# Reshaping an antibody against very short patch repair endonuclease

The surface we are looking at is one face of a helix, flanked by loops and a stretch of strand, where exposed hydrophobic side chains lie among lysines. It belongs to very short patch repair endonuclease, a bacterial DNA repair enzyme, and the binder covering it was an antibody Fv. Every structure and binding effect here was computed, and none was measured.

Target: MPDIVNKSKRKEMMAGIRSKNTRPELLIRQQLFARGFRYRLHRKDLPGKPDIILKRYNAVIFINGCFWHCHNCHLFKWPQTRQEFWEKKIMSNTLRDGKNYALLKENGWRVLVIWECSLKGKFKQDLSHLMSKIEQWIFSDSEYDNIQGIY

Starting antibody: VH: EVQLVESGPALVKPTQTLTLTCSFSGFSLSTSLVVVSWIRQPPGKALEWLALIAKDDDLDYITYSSSLKTRLTISKDTSKSQVVLTMTNMDPVDTATYYCARLSFLGRGRPIPLGLWGRGTLVTVSS VL: QPVLTQPPSASGTPGQRVTISCSGSSSIIGNDGISWYQQVPGTAPKLLIYGNNRRPSGVPDRFSGSKSATSASLAISGLQSEDEADYYCAAVDKILSGPTVFGGGTKLTVL

Predicted complex (target, then binder):
């Protein structure tokens, strides 16, 4: 599989995975636990394999990389080579996201998407503020929402 | 140049099945992921999306308008560079110009627009 | 089904600026991009704006787009007689099974 991020960006991602406080998924889970939420991880039987499952609220949370999921933001850049390959891969991911969210809705799940750009980079949100938005959504009756960076 | 051309009958009787073909030139359905939607427009009225197909070795994605899904079938014939739409039980209210259109990246993120449209084909449903 | 609502008509005189609105729920309009299509009578629709405010090659810069949480707008500056057409906004519905939702269209008359 070709490396679609530059080497510097990849090092940041790998360092985050190895640090207890740098990985986006782990950070969000830790904050939710501290706020009193109890959740399940990675139910393989759910469409799209949501990152966080809050069964008590009929809610799932996806933490999406902005490149892999074709987010219209500063973190999405087309690779300089192999354009046809990347267009096909990104198009497939985009259509698959839509299918998975529709299936989740049909089964009674509420869906929140947290974009990578809200968690890191130039336009990231303050963590306390971001967690307040997530909590407000969990307690709402909204079927779908997404949270991105502040542009 | 990439082109889309719709073909099918100009006249269909009520209850009959409509079959429409979208033919492509300037690219290959066997080597590229081509995402095609069908859209219709009754005379003097708004555009209505009908169906979408994105199908290749790694992807099998088809979706239909929720109100019409029991009447629609969309398929892809890569050997003929064609996408086919079938609509059963035609009624005079289905009289419309039918378009096929391709979803295209234009070097940007979501959403992915309908960047290329065929010229349309008028289908009249009448006794 | 969620819908995109457009005024059925708009008008302006040559040289003026006209704005066409498109409203809907935040789940349809959200942070994803809105597209606009122009349809001259008797012809197929043509992509005019994508990603809220981007123009494909060949579309004059007097066409512009913008978006808020529940609304999108198409603006046409320096209105010309050939701009007389129907204009449709469109979005992708990520929750429902249809990938494209069209607005009802706005007939623009150039007086």
């Amino acid at each position: 599989m070709p490396d679609i991020v530059n080497k510097s960006k990849r090092k940041e991602m790998m360092a985050g995975i190895r640090s207890k406080n740098t990985r986006p998924e782990l950070l969000i889970r830790q904050q939710l636990f501290a706020r009193g939420f109890r959740y399940r991880l990675h139910r393989k039987d759910l469409p799209g394999k949501p990152d966080i499952i809050l069964k008590r609220y009929n809610a799932v949370i996806f933490i999406n990389g902005c490149f892999w999921h074709c987010h219209n933001c500063h973190l999405f850049k087309w690779p300089q080579t192999r354009q046809e390959f990347w267009e096909k891969k990104i198009m497939s991911n985009t259509l698959r996201d839509g299918k998975n969210y529709a299936l989740l809705k049909e089964n009674g799940w509420r869906v929140l998407v947290i974009w990578e750009c809200s968690l890191k980079g130039k336009f990231k949100q303050d963590l306390s503020h971001l967690m307040s938005k997530i909590e407000q959504w969990i307690f709402s009756d909204s079927e779908y929402d997404n949270i991105q960076g502040i542009y | 140049e990439v082109q889309l051309v719709e073909s099918g009958p100009a006249l269909v009787k009520p209850t009959q099945t409509l079959t429409l073909t979208c033919s492509f030139s300037g690219f290959s359905l066997s080597t590229s992921l081509v995402v095609v939607s069908w859209i219709r427009q009754p005379p003097g009225k708004a555009l209505e999306w009908l169906a979408l197909i994105a199908k290749d070795d790694d992807l099998d994605y088809i979706t239909y308008s929720s109100s019409l899904k029991t009447r629609l079938t969309i398929s892809k014939d890569t050997s003929k560079s064609q996408v086919v739409l079938t609509m059963t039980n035609m009624d005079p209210v289905d009289t419309a110009t039918y378009y096929c259109a391709r979803l295209s990246f234009l070097g940007r993120g979501r959403p992915i627009p309908l960047g290329l449209w065929g010229r349309g084909t008028l289908v009249t449903v009448s006794s | 089904q969620p819908v995109l609502t457009q005024p059925p008509s708009a008008s302006g005189t040559p040289g003026q600026r006209v704005t066409i609105s498109c409203s809907g729920s935040s789940s349809i309009i959200g942070n994803d991009g809105i597209s606009w299509y122009q349809q001259v009578p008797g012809t197929a629709p043509k992509l005019l704006i994508y990603g809220n405010n981007r123009r494909p090659s060949g579309v004059p810069d007097r066409f512009s787009g913008s978006k808020s949480a529940t609304s999108a707008s198409l603006a046409i500056s320096g209105l010309q007689s050939e701009d007389e057409a129907d204009y449709y906004c469109a979005a992708v519905d990520k929750i429902l099974s249809g990938p494209t939702v069209f607005g009802g269209g706005t007939k623009l008359t150039v007086l």

Numbering runs sequentially along each chain. I label antibody residues VH or VL, so unlabelled residues are the target's. At each step, a script mutated the parent sequence, the best design up to that point.

## 1. VH G109W / VL I95F

We begin in the two CDR3 loops, where VH G109 grazed C70, N72 and F76, and VL I95 rested against K105 and Y144. The pair ranked lower. The variant could not be placed reliably, so contacts offered no explanation.

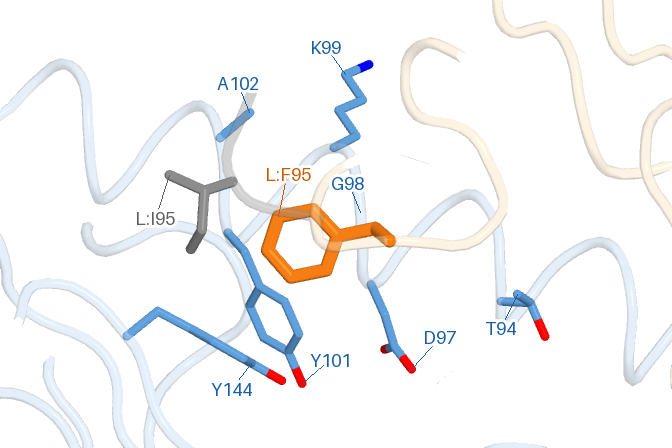
VL I95F overlaid on the parent pose near Y101, A102 and Y144, with the old side chain gray, the new one orange and target residues blue. Dashes in these pictures mark polar contacts in a single prediction; a bond that most other predictions lack is treated as absent in the text.

## 2. VH V35T / VH Y61F

VH V35 touched M91, while VH Y61 lay against L95 and K99. Computed binding went down, and the pose was uncertain. Adding a hydroxyl beside methionine or removing one from the tyrosine could have been responsible.

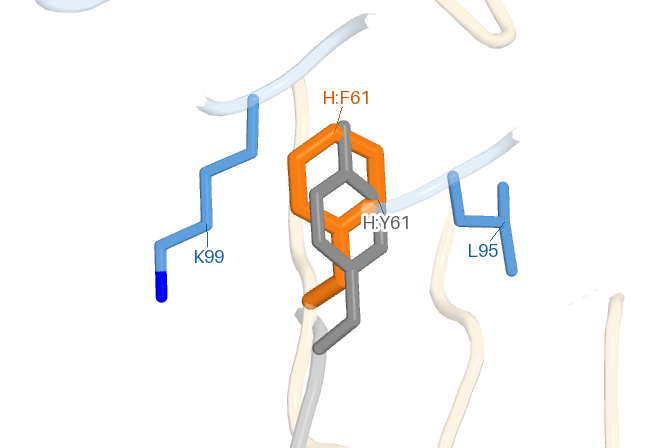
VH Y61F beside L95 and K99.

## 3. VH Y61T / VL G51N

The same tyrosine changed along with VL G51, which skimmed N72. This was predicted to be very damaging. No dependable pose emerged, though threonine may have been too short to cover L95 and K99.

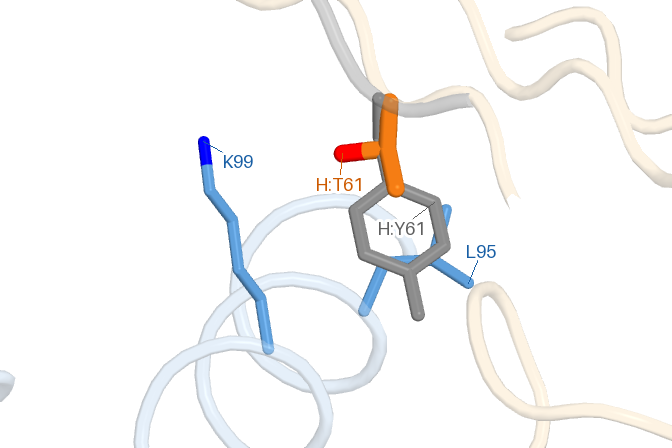
VH Y61T overlaid on the parent pose, with L95 and K99.

## 4. VH R108G / VL I95W

VH R108 only brushed F76 and W78, and VL I95 still met K105 and Y144. The modelled interaction got stronger, and this became the parent sequence.

The tryptophan kept the isoleucine's partners and added Y101, V111 and E143, while the glycine stayed peripheral. A broad ring spanning helix and strand is a plausible reason, although neither mutation was tested alone.

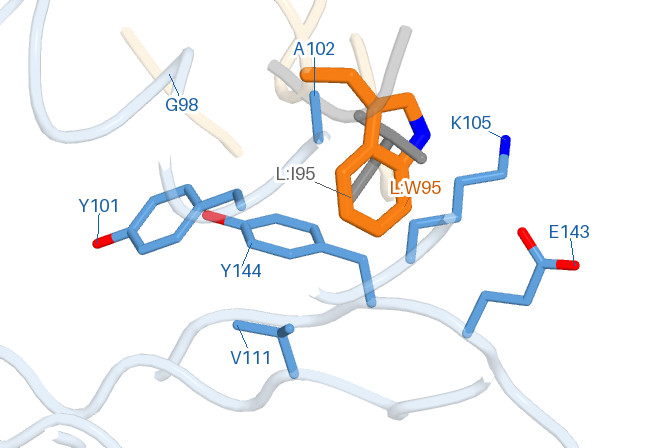
VL I95W among Y101, K105, V111, E143 and Y144.

## 5. VH A54M / VH L106V

VH A54 just reached L95, and VH L106 had no lasting partner on the target. Computed binding fell sharply. Without a trustworthy pose, I can only suggest that methionine crowded the helix.

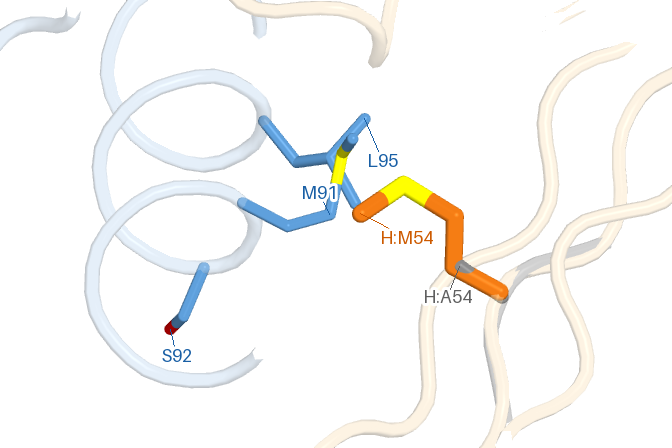
VH A54M overlaid on the parent pose near M91, S92 and L95.

## 6. VL S97F

This serine sat against T94 and hydrogen-bonded to its backbone. Phenylalanine was predicted to be advantageous and was carried forward.

The ring covered T94 and L95, and the antibody shifted. VH D56 exchanged its K88 salt bridge for contact with L95, VH R110 lost hydrogen bonds to H69 and C70, and VH D60 gained a salt bridge and backbone hydrogen bond with K99. Burying more of the helix, together with the K99 pairing, probably outweighed the losses.

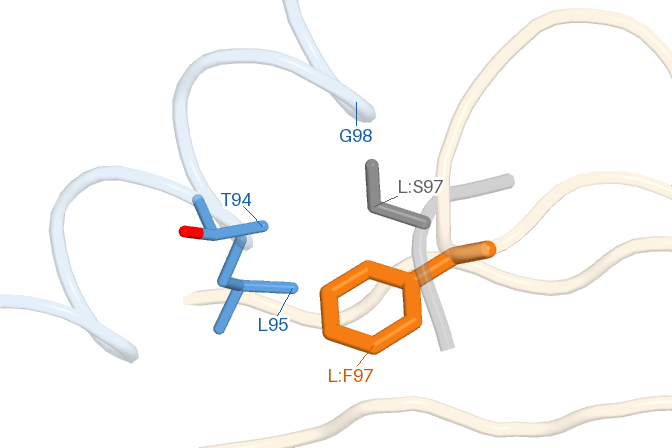
VL S97F with T94, L95 and G98.

## 7. VH G108A / VL D32Y

VH G108 had faint contact with W78, as did VL D32 with N72. The variant ranked lower.

The alanine's backbone bonded to W78, the tyrosine reached C70 and W115, and CDR-L1 gained hydrogen bonds. However, CDR-H2 lost contacts with L95, R96 and K99. Gains at the periphery apparently did not repay losses on the helix.

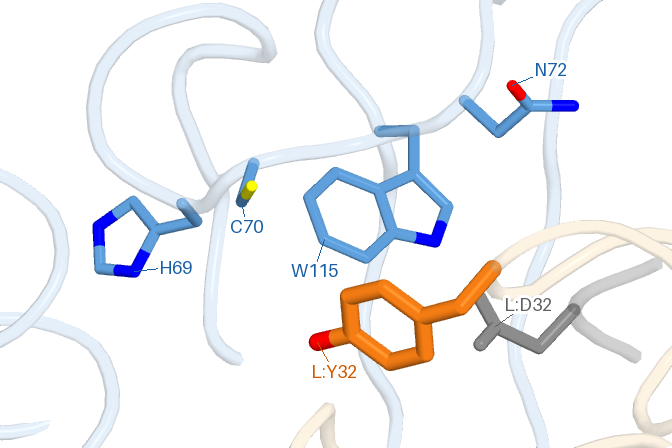
VL D32Y near C70, N72 and W115.

## 8. VH T31S / VL G33D

VH T31 made no persistent contact, and VL G33 lay just within reach of N72. The modelled interaction got much weaker.

Neither new residue gained a partner. Some contacts formed elsewhere, but VH D60 released K99 and VH D56 left L95. Perhaps aspartate fitted poorly into the glycine's space.

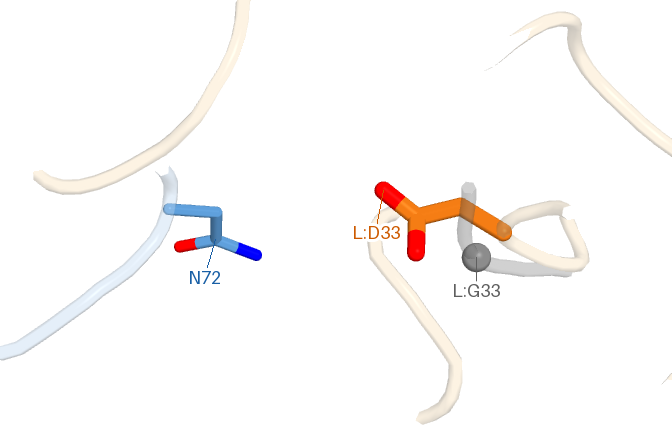
VL G33D beside N72, with the parent overlaid on the new pose.

## 9. VH L33I / VL L96F

Both leucines faced the helix, VH L33 at M91 and VL L96 at T94. Computed binding went up, and both mutations entered the parent sequence.

The isoleucine retained M91, the phenylalanine spanned M91 and T94, and VH D56 gained a hydrogen bond to S92. Fuller enclosure of the methionine may explain the gain, since its sulfur pairs well with aromatic rings.

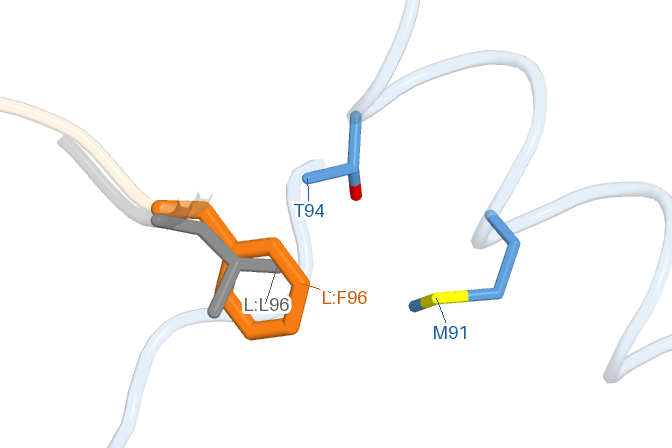
VL L96F with M91 and T94.

## 10. VH G108R / VH G109N

VH G108 skimmed F76 and W78, while the backbone of VH G109 now bonded to W78. The pair was predicted to be tolerated, ranking about level, and the parent sequence stayed.

Both new residues hydrogen-bonded to W78. Arginine also lay against K77 and Q80, and asparagine bonded to K77. The cost of stripping water from these polar groups may have cancelled the benefit.

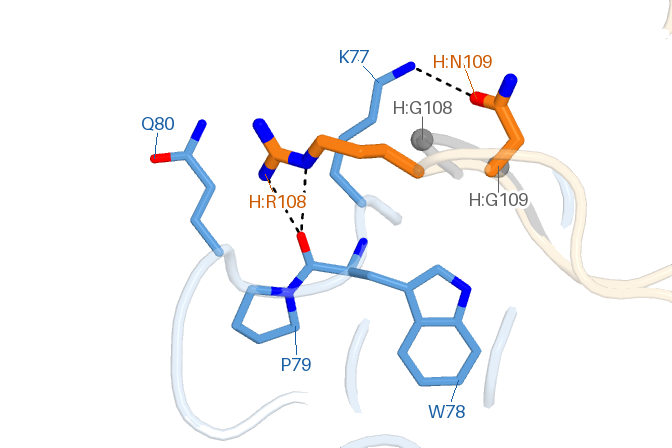
VH G108R / VH G109N alongside K77, W78 and Q80.

## 11. VH G109I / VL K94V

VH G109 held its bond to W78, and VL K94 touched Y144 while sitting near the like-charged K105. This design ranked far lower.

Valine met Y101 and K105, but isoleucine lost the W78 bond. The antibody moved, parting VH D60 from K99 and VH Y61 from L95. Any relief of repulsion seems to have been overwhelmed, possibly because a branched side chain distorted CDR-H3.

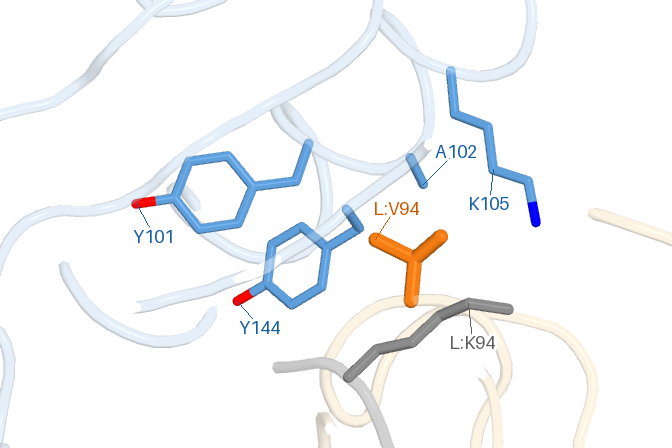
VL K94V near Y101, K105 and Y144.

## 12. VH D60G / VH Y61R

VH D60 paired with K99, and VH Y61 covered L95, G98 and K99. Replacing them was predicted to be damaging.

Glycine made no stable contact, and arginine kept only G98. Removing an acid and adding a positive charge beside a lysine probably hurt, as may losing the ring.

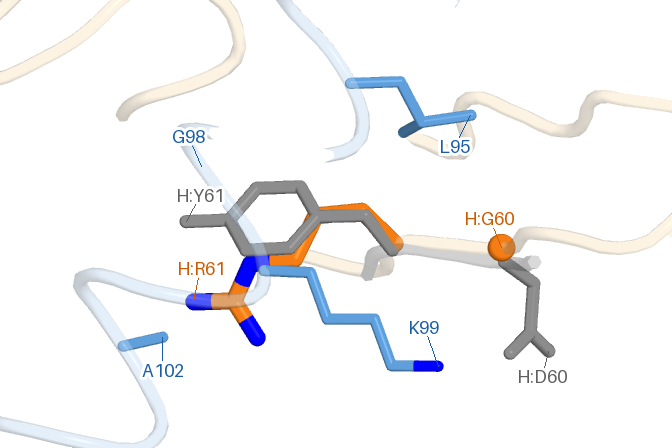
VH D60G / VH Y61R with L95, G98 and K99.

## 13. VH F105L / VL W95I

VH F105 nestled among W78, E87 and M91, while VL W95 lay across G98, Y101, A102 and Y144. Computed binding went down steeply.

Leucine scarcely reached M91, isoleucine lost G98, and the pose changed, again separating VH D60 from K99. The smaller side chains likely left space unfilled, though their effects cannot be separated.

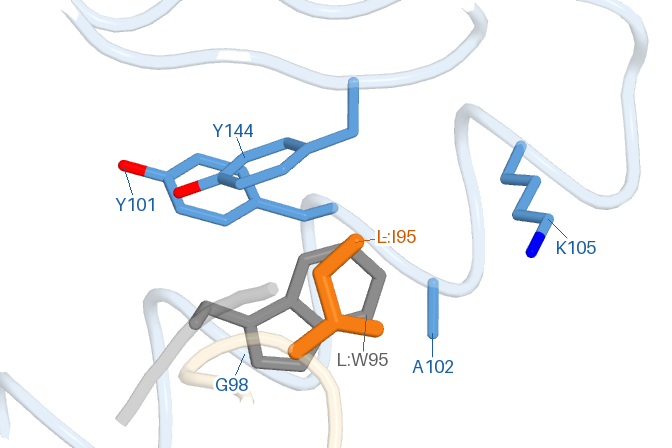
VL W95I among G98, Y101, A102 and Y144.

## 14. VH R110S

In this parent sequence, the arginine lay along C70 and N72. With serine, the modelled interaction became far weaker. Only glancing contact remained, suggesting that this position needed arginine's reach, and perhaps its charge.

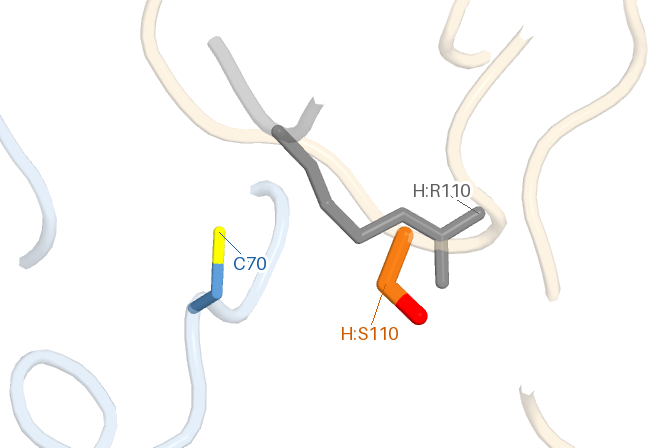
VH R110S near C70, with the parent overlaid on the new pose.

## 15. VH R110H / VL G33Q

Here the arginine on C70 and N72 changed together with the glycine bordering N72. The result ranked much lower.

Histidine kept only N72, glutamine found no stable partner, and the antibody shifted, breaking the hold of VH D60 on K99. Shorter reach, crowding at the glycine site, or both could account for this.

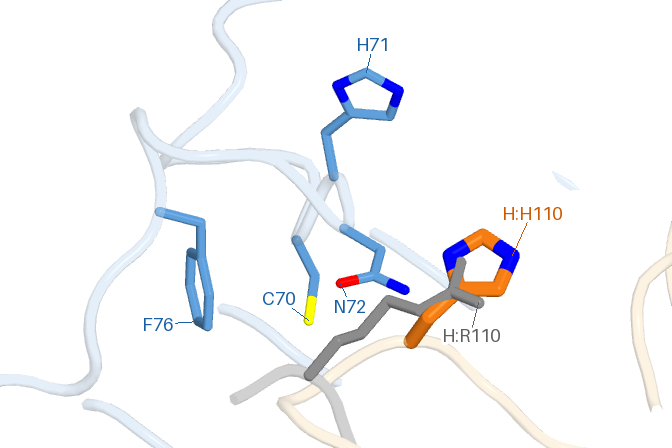
VH R110H with C70, H71, N72 and F76.

## 16. VL G33S

That glycine, in light contact with N72, was now mutated alone. Serine was predicted to be severely damaging, and the complex could not be modelled with confidence. Since aspartate and glutamine also appeared in much poorer variants, the site may require glycine's small size or backbone freedom.

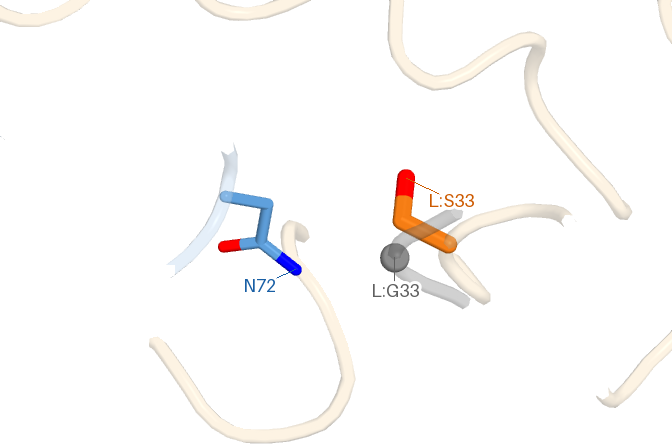
VL G33S overlaid on the parent pose beside N72.

## The resulting design and its interface

The best design came from step 9 and carried VH L33I/R108G and VL I95W/L96F/S97F. It ranked far higher than the start, with a confidently predicted interface.

Final antibody: VH: EVQLVESGPALVKPTQTLTLTCSFSGFSLSTSIVVVSWIRQPPGKALEWLALIAKDDDLDYITYSSSLKTRLTISKDTSKSQVVLTMTNMDPVDTATYYCARLSFLGGGRPIPLGLWGRGTLVTVSS VL: QPVLTQPPSASGTPGQRVTISCSGSSSIIGNDGISWYQQVPGTAPKLLIYGNNRRPSGVPDRFSGSKSATSASLAISGLQSEDEADYYCAAVDKWFFGPTVFGGGTKLTVL

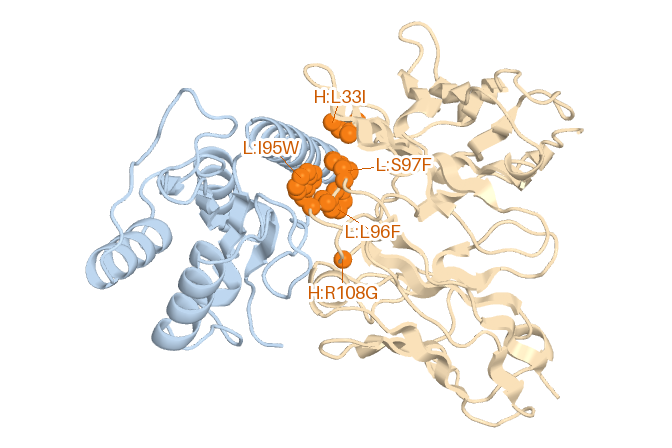
The whole final complex, with the target pale blue, the binder pale orange and side chains that differ from the start as orange spheres.

So what did this target want? The predictions favored aromatic cover along its helix: VL W95 over Y101, A102 and neighboring Y144, VL F96 and VL F97 across M91, T94 and L95, VH F105 between W78 and M91, and VH Y61 on L95 and K99. VH I33 added aliphatic contact with M91. Among the retained mutations, only VL S97F earned its predicted gain alone.

Around that core, the preferred design had an acid at VH 60 facing K99, a long arginine at VH 110 against C70 and N72, and glycine at VL 33. Hydrogen bonds linked VH D56 to S92, the VH G109 backbone to W78, and VL N31 to N146.

The predictions argued against shortening VH R110 or giving VL 33 a side chain. Less directly, through paired mutations, they discouraged replacing the core aromatics or putting hydrophobic bulk at VH 54 or VH 109. Extra contacts at the rim brought no computed benefit, and every variant that loosened the pairing of VH D60 with K99 ranked lower.